Researcher: The target is a putative pre-16S rRNA nuclease from Burkholderiales: MPEETLLAFDFGEKKIGIAIGNTLTRQARPLEIIFSETRAARFGRIGQLLQEWQPQRAVVGLPLTLDGQEQPASARARRFANQLHGHFGLAVELVDERSSSMEAQQLLGTHADDDAVAAAVILQRYLDTLSQP

The starting binder is a nanobody: QVQLVESGGGVVQPGRSLRLSCAASGFTGEVPSEGWYRQAPGKQRELVASIITQSGATNYADSVKGRFTISRDNSKNTMYLQMNSLKPEDTAVYYCAKTERLSFYDYKRYWGQGTQVTVSS

Modelled complex:
């Protein structure tokens, strides 16, 4: 399996948490929280991060209900993923956020408190799925 | 035992400055994320400023951008929030927070007790 650098996004309307990871090390870490209200400013900063880190692809968290149903936040996450692909040509995979540890979610408190850590948890789970032969 | 202690709050007139400090002790693991939050009466707690430890990236809420600056002094294990050009709408209890990584999936958020900032004429 070739070594890949990945970004992960925990999308919110006011804040976007960003994490970075690598398929060789299989470790994710928080990278940045972007909290800008304008789309232009948010995508401008994301473009700078893409230039700096040169990821091969990205992961976006998909916030489903506990029973797996779509909700308004799911539609917003899907739109964000499509915008990343359309604007930057970035390959993007949506990942079910329910796969995050219940323990990690409880320890973090509200999702607004540390979106970059939330993105790192999402990416770490994704990296672990890639270890299957 | 992890402890976060804020200081530097007070009552000031609009247009003045304050510098908040957050002294930390007791962390044994990596602390990837740090920040300042505030909670005004009757409002939800909101993120004001953040630092990501490894990259050094800082970000600010739009309402404080250009006026507030987050920084660290690693030799003193202290985080700061410099608050310039204070406005009445900055009145709140300010909290520092740090997130410790306990394992790949296990993070713990720690909060200070808060320091009151009141901006009134």
């Amino acid at each position: 399996m070739p070594e890949e650098t990945l970004l992960a996004f925990d999308f919110g309307e006011k804040k976007i948490g960003i994490a970075i990871g690598n398929t060789l090390t299989r470790q994710a870490r928080p990278l940045e929280i972007i909290f800008s209200e304008t789309r232009a400013a948010r995508f401008g900063r994301i473009g700078q991060l893409l230039q700096e880190w040169q990821p091969q692809r990205a992961v976006v968290g998909l916030p489903l209900t506990l029973d797996g149903q779509e909700q308004p936040a799911s539609a917003r996450a899907r739109r964000f993923a499509n915008q990343l692909h359309g604007h930057f040509g970035l390959a993007v995979e949506l990942v079910d956020e329910r796969s995050s540890s219940m323990e990690a979610q409880q320890l973090l408190g509200t999702h607004a408190d540390d979106d970059a850590v939330a993105a790192a948890v999402i990416l770490q789970r994704y990296l672990d799925t890639l270890s299957q032969p | 035992q992890v402890q976060l202690v804020e200081s530097g709050g007070g009552v000031v007139q609009p247009g003045r400055s304050l510098r908040l400090s957050c002294a930390a002790s007791g962390f044994t693991g990596e602390v990837p994320s740090e920040g300042w939050y505030r909670q005004a009466p009757g409002k939800q707690r909101e993120l004001v400023a953040s630092i990501i430890t490894q990259s050094g990236a800082t970000n600010y809420a739009d309402s404080v951008k250009g006026r507030f600056t987050i920084s660290r002094d690693n030799s003193k294990n202290t985080m700061y929030l410099q608050m310039n050009s204070l406005k009445p709408e900055d009145t709140a209890v300010y909290y520092c927070a740090k997130t410790e990584r306990l394992s790949f999936y296990d993070y713990k958020r720690y909060w200070g007790q808060g320091t009151q900032v009141t901006v009134s004429s």

How does it sit?

Modeller: All structures and binding outcomes here are computed, not measured. Numbering is sequential along each chain. CDR2 lies along the target's strand from Arg29 to Phe35, with CDR1 beside target Pro30. CDR3 covers the target's helix from Val117 to Asp128 and reaches its acidic loop at Asp113 and Asp114. Each variant is compared with the parent sequence, the best design so far.

Researcher: What is the expected effect of P32G on binding?

Modeller: It is expected to diminish binding. In CDR1, Pro32 rests against target Pro30, and the glycine variant has no reliable pose. Removing the ring probably costs both packing and loop rigidity.

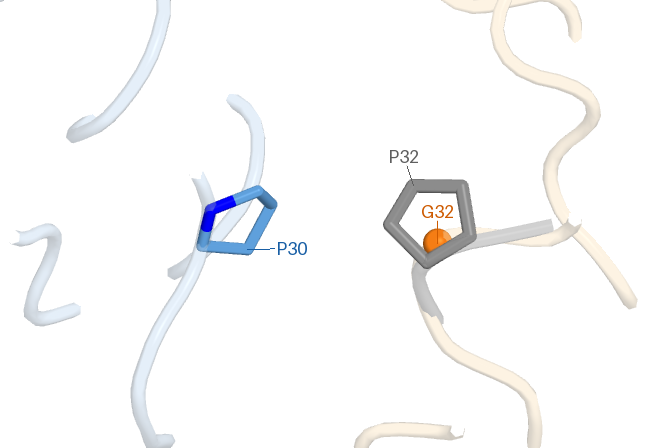
P32G beside target Pro30, with the old side chain gray, the new orange and target residues blue. Here and below, any dashes link polar atoms that lie close in one sampled model; only those that persist from model to model count as bonds in the text.

Researcher: Tell me what I52N+R101W does to affinity.

Modeller: It lowers predicted affinity. Ile52 in CDR2 packs against target Pro30 and Leu31, while Arg101 in CDR3 only grazes the target. The variant cannot be placed confidently. Polar asparagine may suit that nonpolar patch poorly, but neither mutation is isolated.

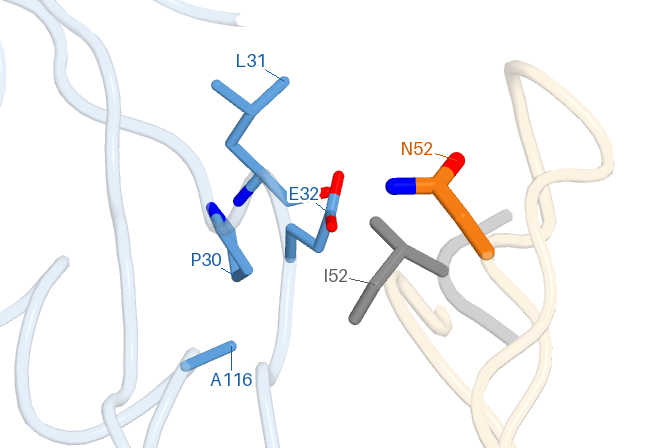
I52N among target Pro30, Leu31, Glu32 and Ala116.

Researcher: Assess whether S50R+Y107A damages binding.

Modeller: It does; predicted binding suffers. Ser50 in CDR2 brushes target Ile33 and Phe35, and Tyr107 in CDR3 covers target Val117 and Val121. No dependable pose emerges. Arginine might crowd the strand, or alanine leave the valines uncovered.

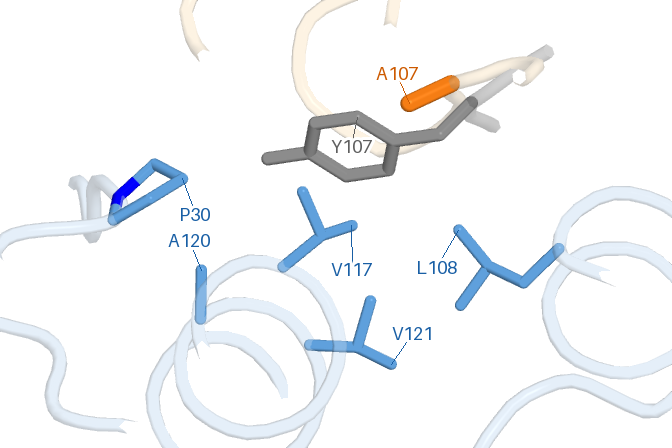
Y107A near target Pro30, Val117 and Val121.

Researcher: Weaker or stronger: the binder with I52F?

Modeller: Stronger in the prediction, so this becomes the parent sequence. Phenylalanine keeps target Pro30 and Leu31 and adds Glu32, Ile33 and Ala116, apparently filling space between strand and helix. Elsewhere, binder Tyr107 gains contact with target Pro30, although binder Thr99 loses its hydrogen bond to target Asp114.

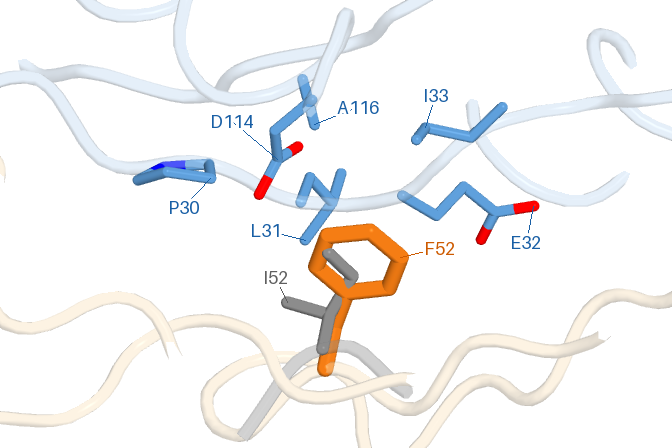
I52F with target Pro30 through Ile33 and Ala116.

Researcher: How is F104P+Y105N expected to affect binding?

Modeller: It is expected to enhance binding, and both CDR3 mutations carry forward. Proline retains contact with target Gln27 and Gln124. Asparagine keeps the hydrogen bond to target Asp128 but packs less widely. These local contacts do not explain the gain. The binder may settle differently, since its Glu30 gains a salt bridge to target Arg29 and its Thr99 bonds to target Asp114 again.

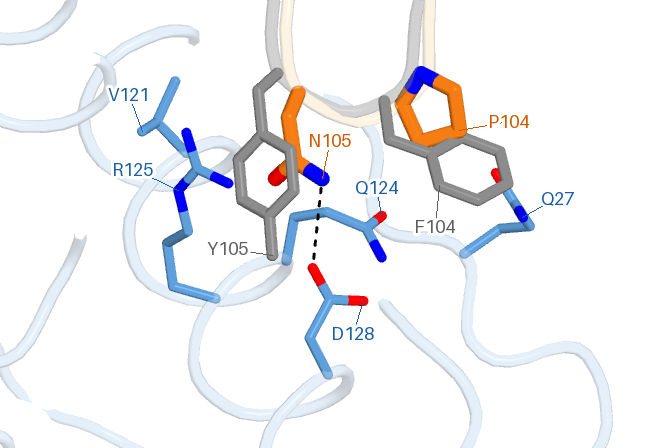
F104P+Y105N beside target Gln27, Gln124, Arg125 and Asp128.

Researcher: What does E30Y+D106M do to affinity?

Modeller: It lowers predicted affinity sharply, leaving no trustworthy pose. Tyrosine in CDR1 cannot replace the salt bridge to target Arg29. That seems the likelier cause, since Asp106 in CDR3 hardly reaches target Leu107, but methionine could contribute.

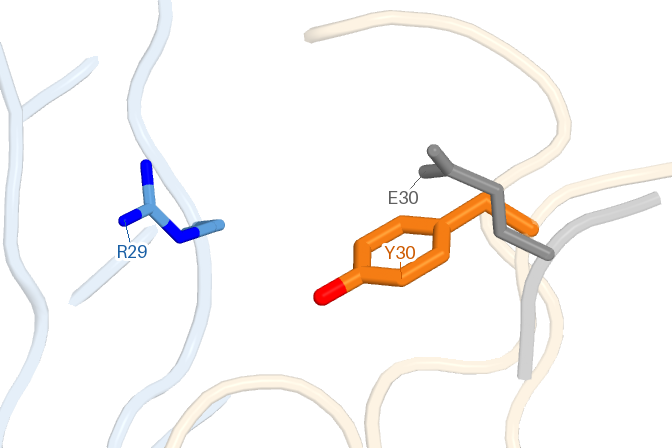
E30Y beside target Arg29.

Researcher: Does E30D+P104H damage binding?

Modeller: It does; modelled binding suffers greatly, and the pose is uncertain. Aspartate keeps the charge but may be too short to reach target Arg29. Histidine removes a backbone constraint beside target Gln27 and Gln124. Either could be responsible.

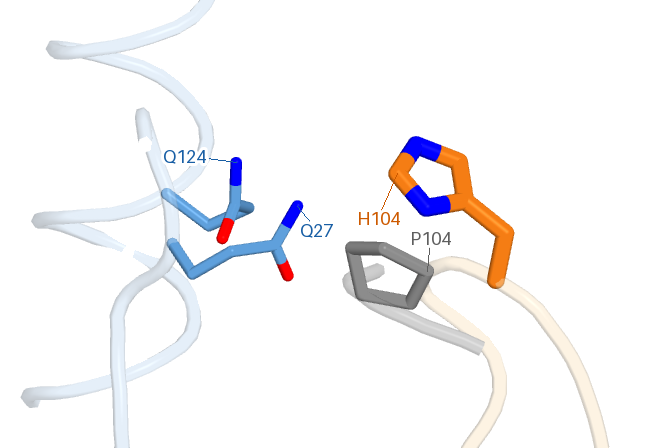
P104H beside target Gln27 and Gln124.

Researcher: Weaker or stronger with Q54L+T99L?

Modeller: Stronger, as computed, and both join the parent sequence. In CDR2, Gln54 touches target Leu31, whereas leucine also lies against Arg29, plausibly using its hydrocarbon stem. In CDR3, Leu99 gives up threonine's hydrogen bond to target Asp114 and only skims Val117. Binder Ser55 gains a hydrogen bond to target Glu32, while binder Ser33, Tyr37 and Leu47 lose contacts. A better fit along the strand may outweigh those losses.

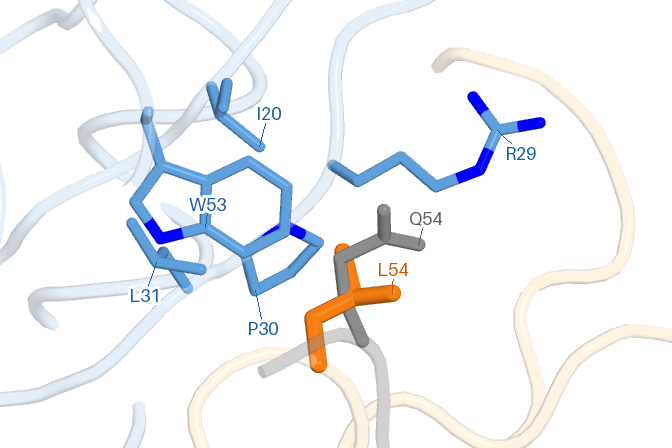
Q54L near target Arg29, Leu31 and Trp53.

Researcher: What effect should I expect from R101H+R109M?

Modeller: It is expected to diminish binding greatly. In CDR3, Arg101 hydrogen-bonds to target Gln27 and the Ala28 backbone, while binder Arg109 forms a salt bridge with target Asp113. The variant has no convincing placement. Losing the positive charge facing the acidic loop is a plausible cause.

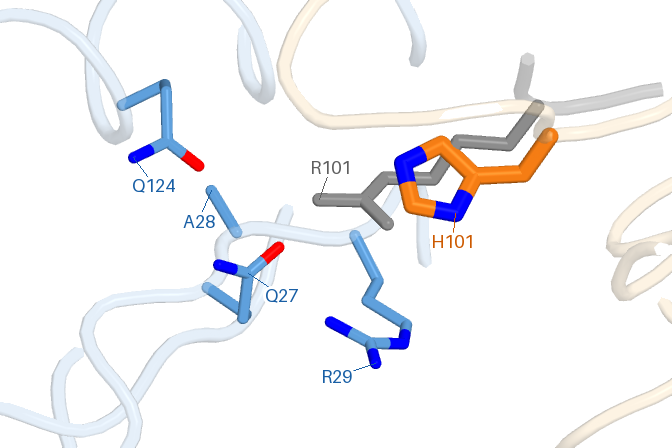
R101H near target Gln27, Ala28 and Arg29.

Researcher: Tell me what A57S+R101M does to affinity.

Modeller: It leaves predicted affinity about unchanged, so the parent sequence stays. Serine in CDR2 touches target Glu32 as alanine does. Methionine trades arginine's hydrogen bonds for packing against target Arg29, and relief of repulsion between the arginines may balance the loss.

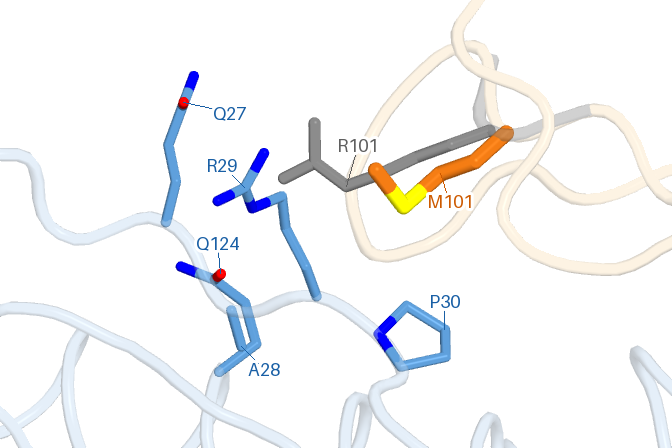
R101M with target Gln27, Ala28 and Arg29.

Researcher: Assess whether S55Y+N59W damages binding.

Modeller: It does; predicted binding suffers badly. In CDR2, Ser55 hydrogen-bonds to target Glu32 and the Leu31 backbone, and binder Asn59 rests on target Phe35. Large rings may not fit so near the strand, though there is no reliable pose to confirm that.

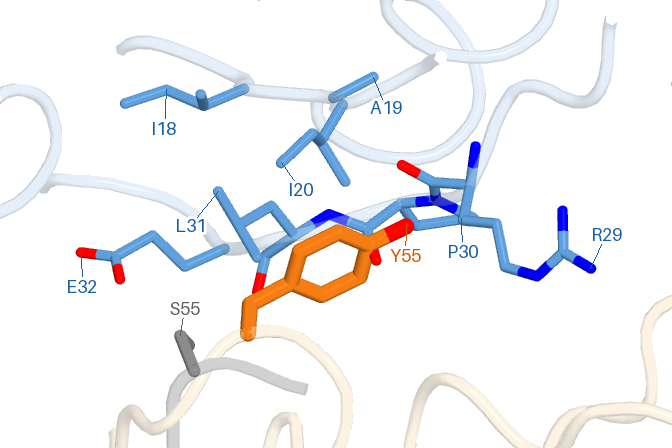
S55Y near target Ile20, Leu31 and Glu32.

Researcher: Weaker or stronger: the binder with R101M+P104N?

Modeller: Neither, by prediction, and the pair is not kept. Methionine packs against target Gln27 and Arg29 instead of hydrogen-bonding, and asparagine preserves proline's contact with target Gln124. Binder Arg101 again looks replaceable.

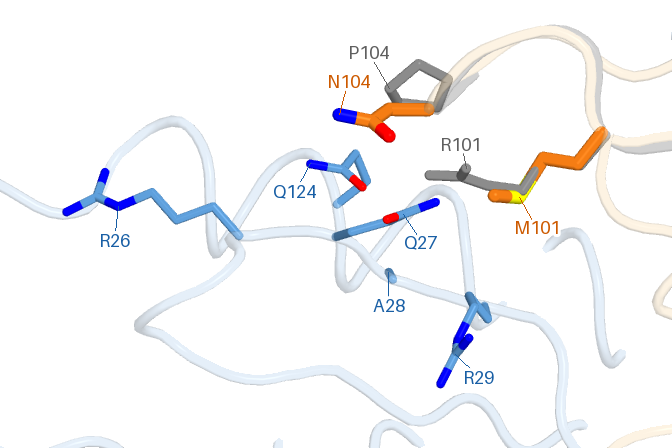
R101M+P104N beside target Gln27, Arg29 and Gln124.

Researcher: What is the expected effect of F52Y+N105Y?

Modeller: It is expected to enhance binding, giving a new parent sequence. Binder Tyr52 keeps most of phenylalanine's packing and adds a hydrogen bond to target Asp114. Where asparagine touches only target Gln124, the restored binder Tyr105 also covers target Val121 and Arg125, and hydrogen-bonds to Asp128 and the Arg125 backbone. Both tyrosines combine packing with polar contacts, so either could help.

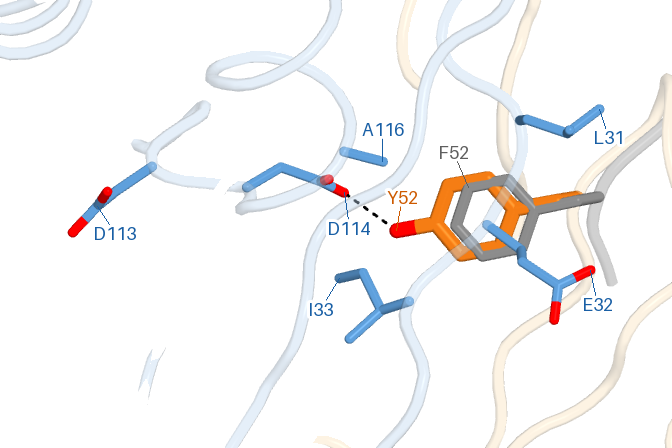
F52Y among target Leu31, Ile33, Asp114 and Ala116.

Researcher: What does Y52R+D106E do to affinity?

Modeller: It lowers computed affinity greatly. Arginine loses the ring's packing against strand and helix and scarcely meets target Asp114, despite their opposite charges. Binder position 106 has no steady contact either way, which points toward the lost tyrosine.

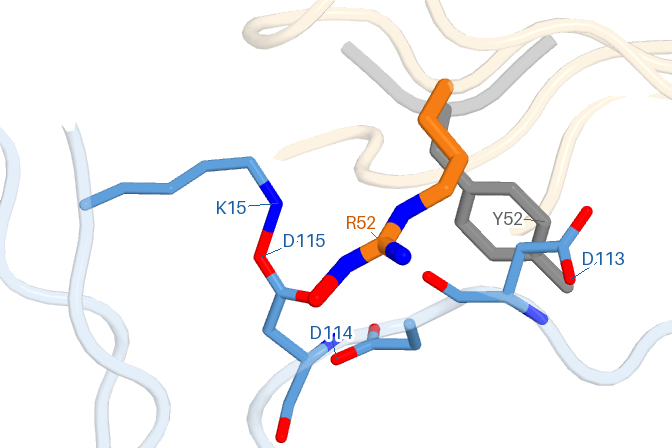
Y52R near target Lys15, Asp113, Asp114 and Asp115.

Researcher: Does P32A+Y107R damage binding?

Modeller: It does; predicted binding suffers severely, with no settled pose. Both original side chains lie against target Pro30, and the tyrosine also covers target Val117. Alanine offers less surface, and arginine's charge probably suits this nonpolar patch poorly.

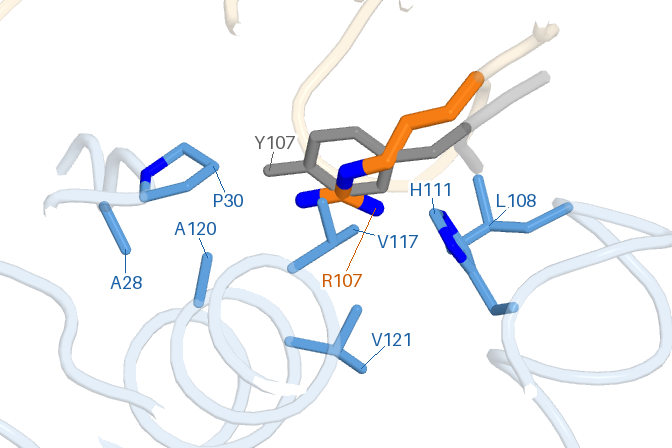
Y107R near target Pro30, Val117 and Val121.

Researcher: Weaker or stronger with Y52V+R109L?

Modeller: Far weaker in the prediction, and the binder's placement is unresolved. Valine lacks tyrosine's reach and hydroxyl. Leucine cannot reproduce arginine's hydrogen bond to the target's His111 backbone or its salt bridge, now with Asp114. Removing both partners of target Asp114 may explain the drop.

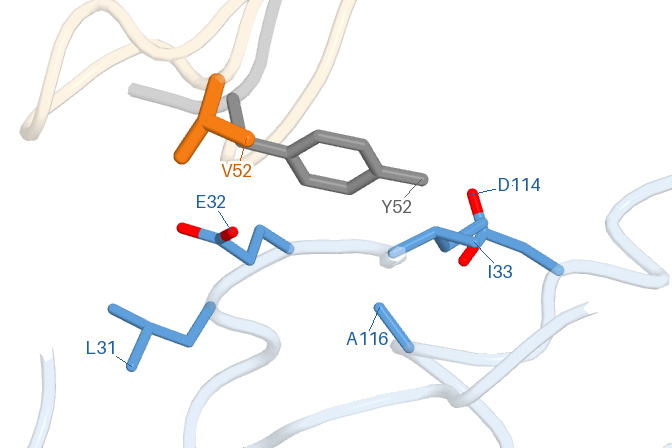
Y52V among target Leu31, Ile33, Asp114 and Ala116.

Researcher: How is S55R+A57S expected to affect binding?

Modeller: It is expected to diminish binding greatly. Arginine lies against target Trp53, losing serine's hydrogen bonds to target Leu31 and Glu32, and binder Ser57 only grazes the strand. A57S is tolerated alongside R101M, so S55R is the likelier cause.

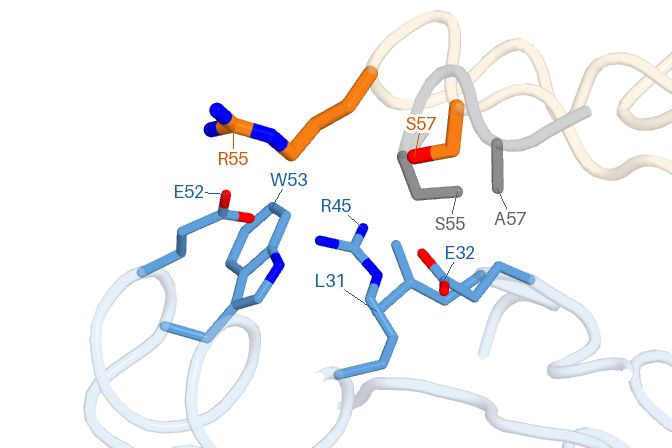
S55R+A57S near target Leu31, Glu32 and Trp53.

Researcher: Tell me what Y52I+Y107E does to affinity.

Modeller: It lowers predicted affinity steeply, and no credible pose results. Isoleucine cannot hydrogen-bond to target Asp114, while glutamate replaces a ring covering target Pro30 and Val117 with a charge that is probably costly to bury.

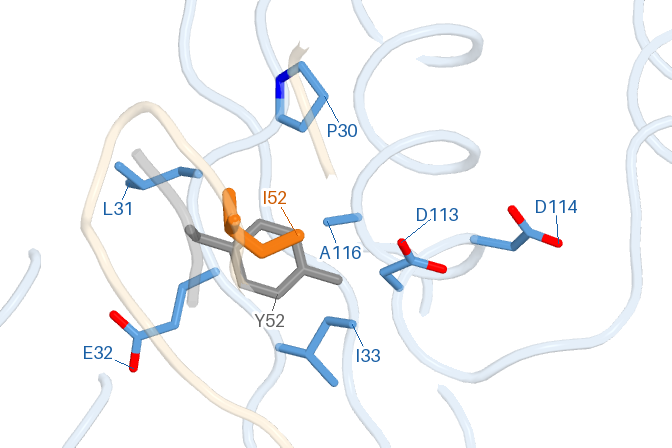
Y52I with target Pro30 through Ile33, Asp114 and Ala116.

Researcher: Which design ranks best overall?

Modeller: The one carrying I52Y+Q54L+T99L+F104P, predicted to bind far better than the start and with a confidently modelled interface: QVQLVESGGGVVQPGRSLRLSCAASGFTGEVPSEGWYRQAPGKQRELVASIYTLSGATNYADSVKGRFTISRDNSKNTMYLQMNSLKPEDTAVYYCAKLERLSPYDYKRYWGQGTQVTVSS

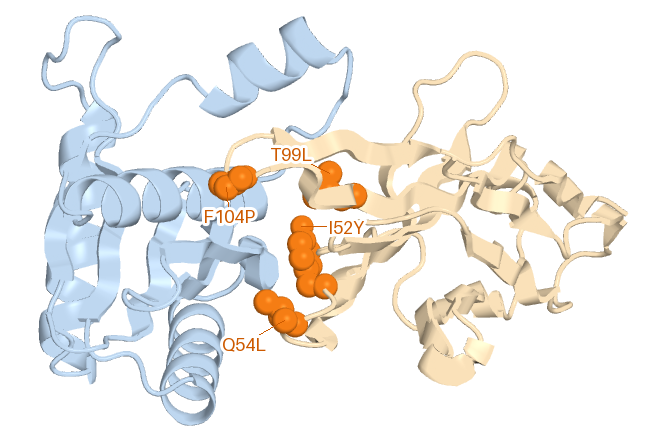
The final complex, with the target pale blue, the binder pale orange and side chains that differ from the start as orange spheres.

Researcher: What does this target want from a binder?

Modeller: The predictions favor an aromatic ring at binder position 52, bridging the target's strand and helix, and proline at 32 against target Pro30. Single mutations support those choices; the rest is inferred from pairs.

Along the strand, they favor binder Leu54 for packing, a small hydrogen-bonding Ser55, and Glu30 opposite target Arg29. Binder Tyr105 and Tyr107 cover the helix, and Arg109 supplies positive charge to the acidic loop. There is some latitude in the binder for serine at 57, methionine at 101 and asparagine at 104 or 105.

They disfavor variants with small or charged residues at binder position 52, bulk at 55, alanine or a charge at 107, or loss of the salt bridges from 30 and 109.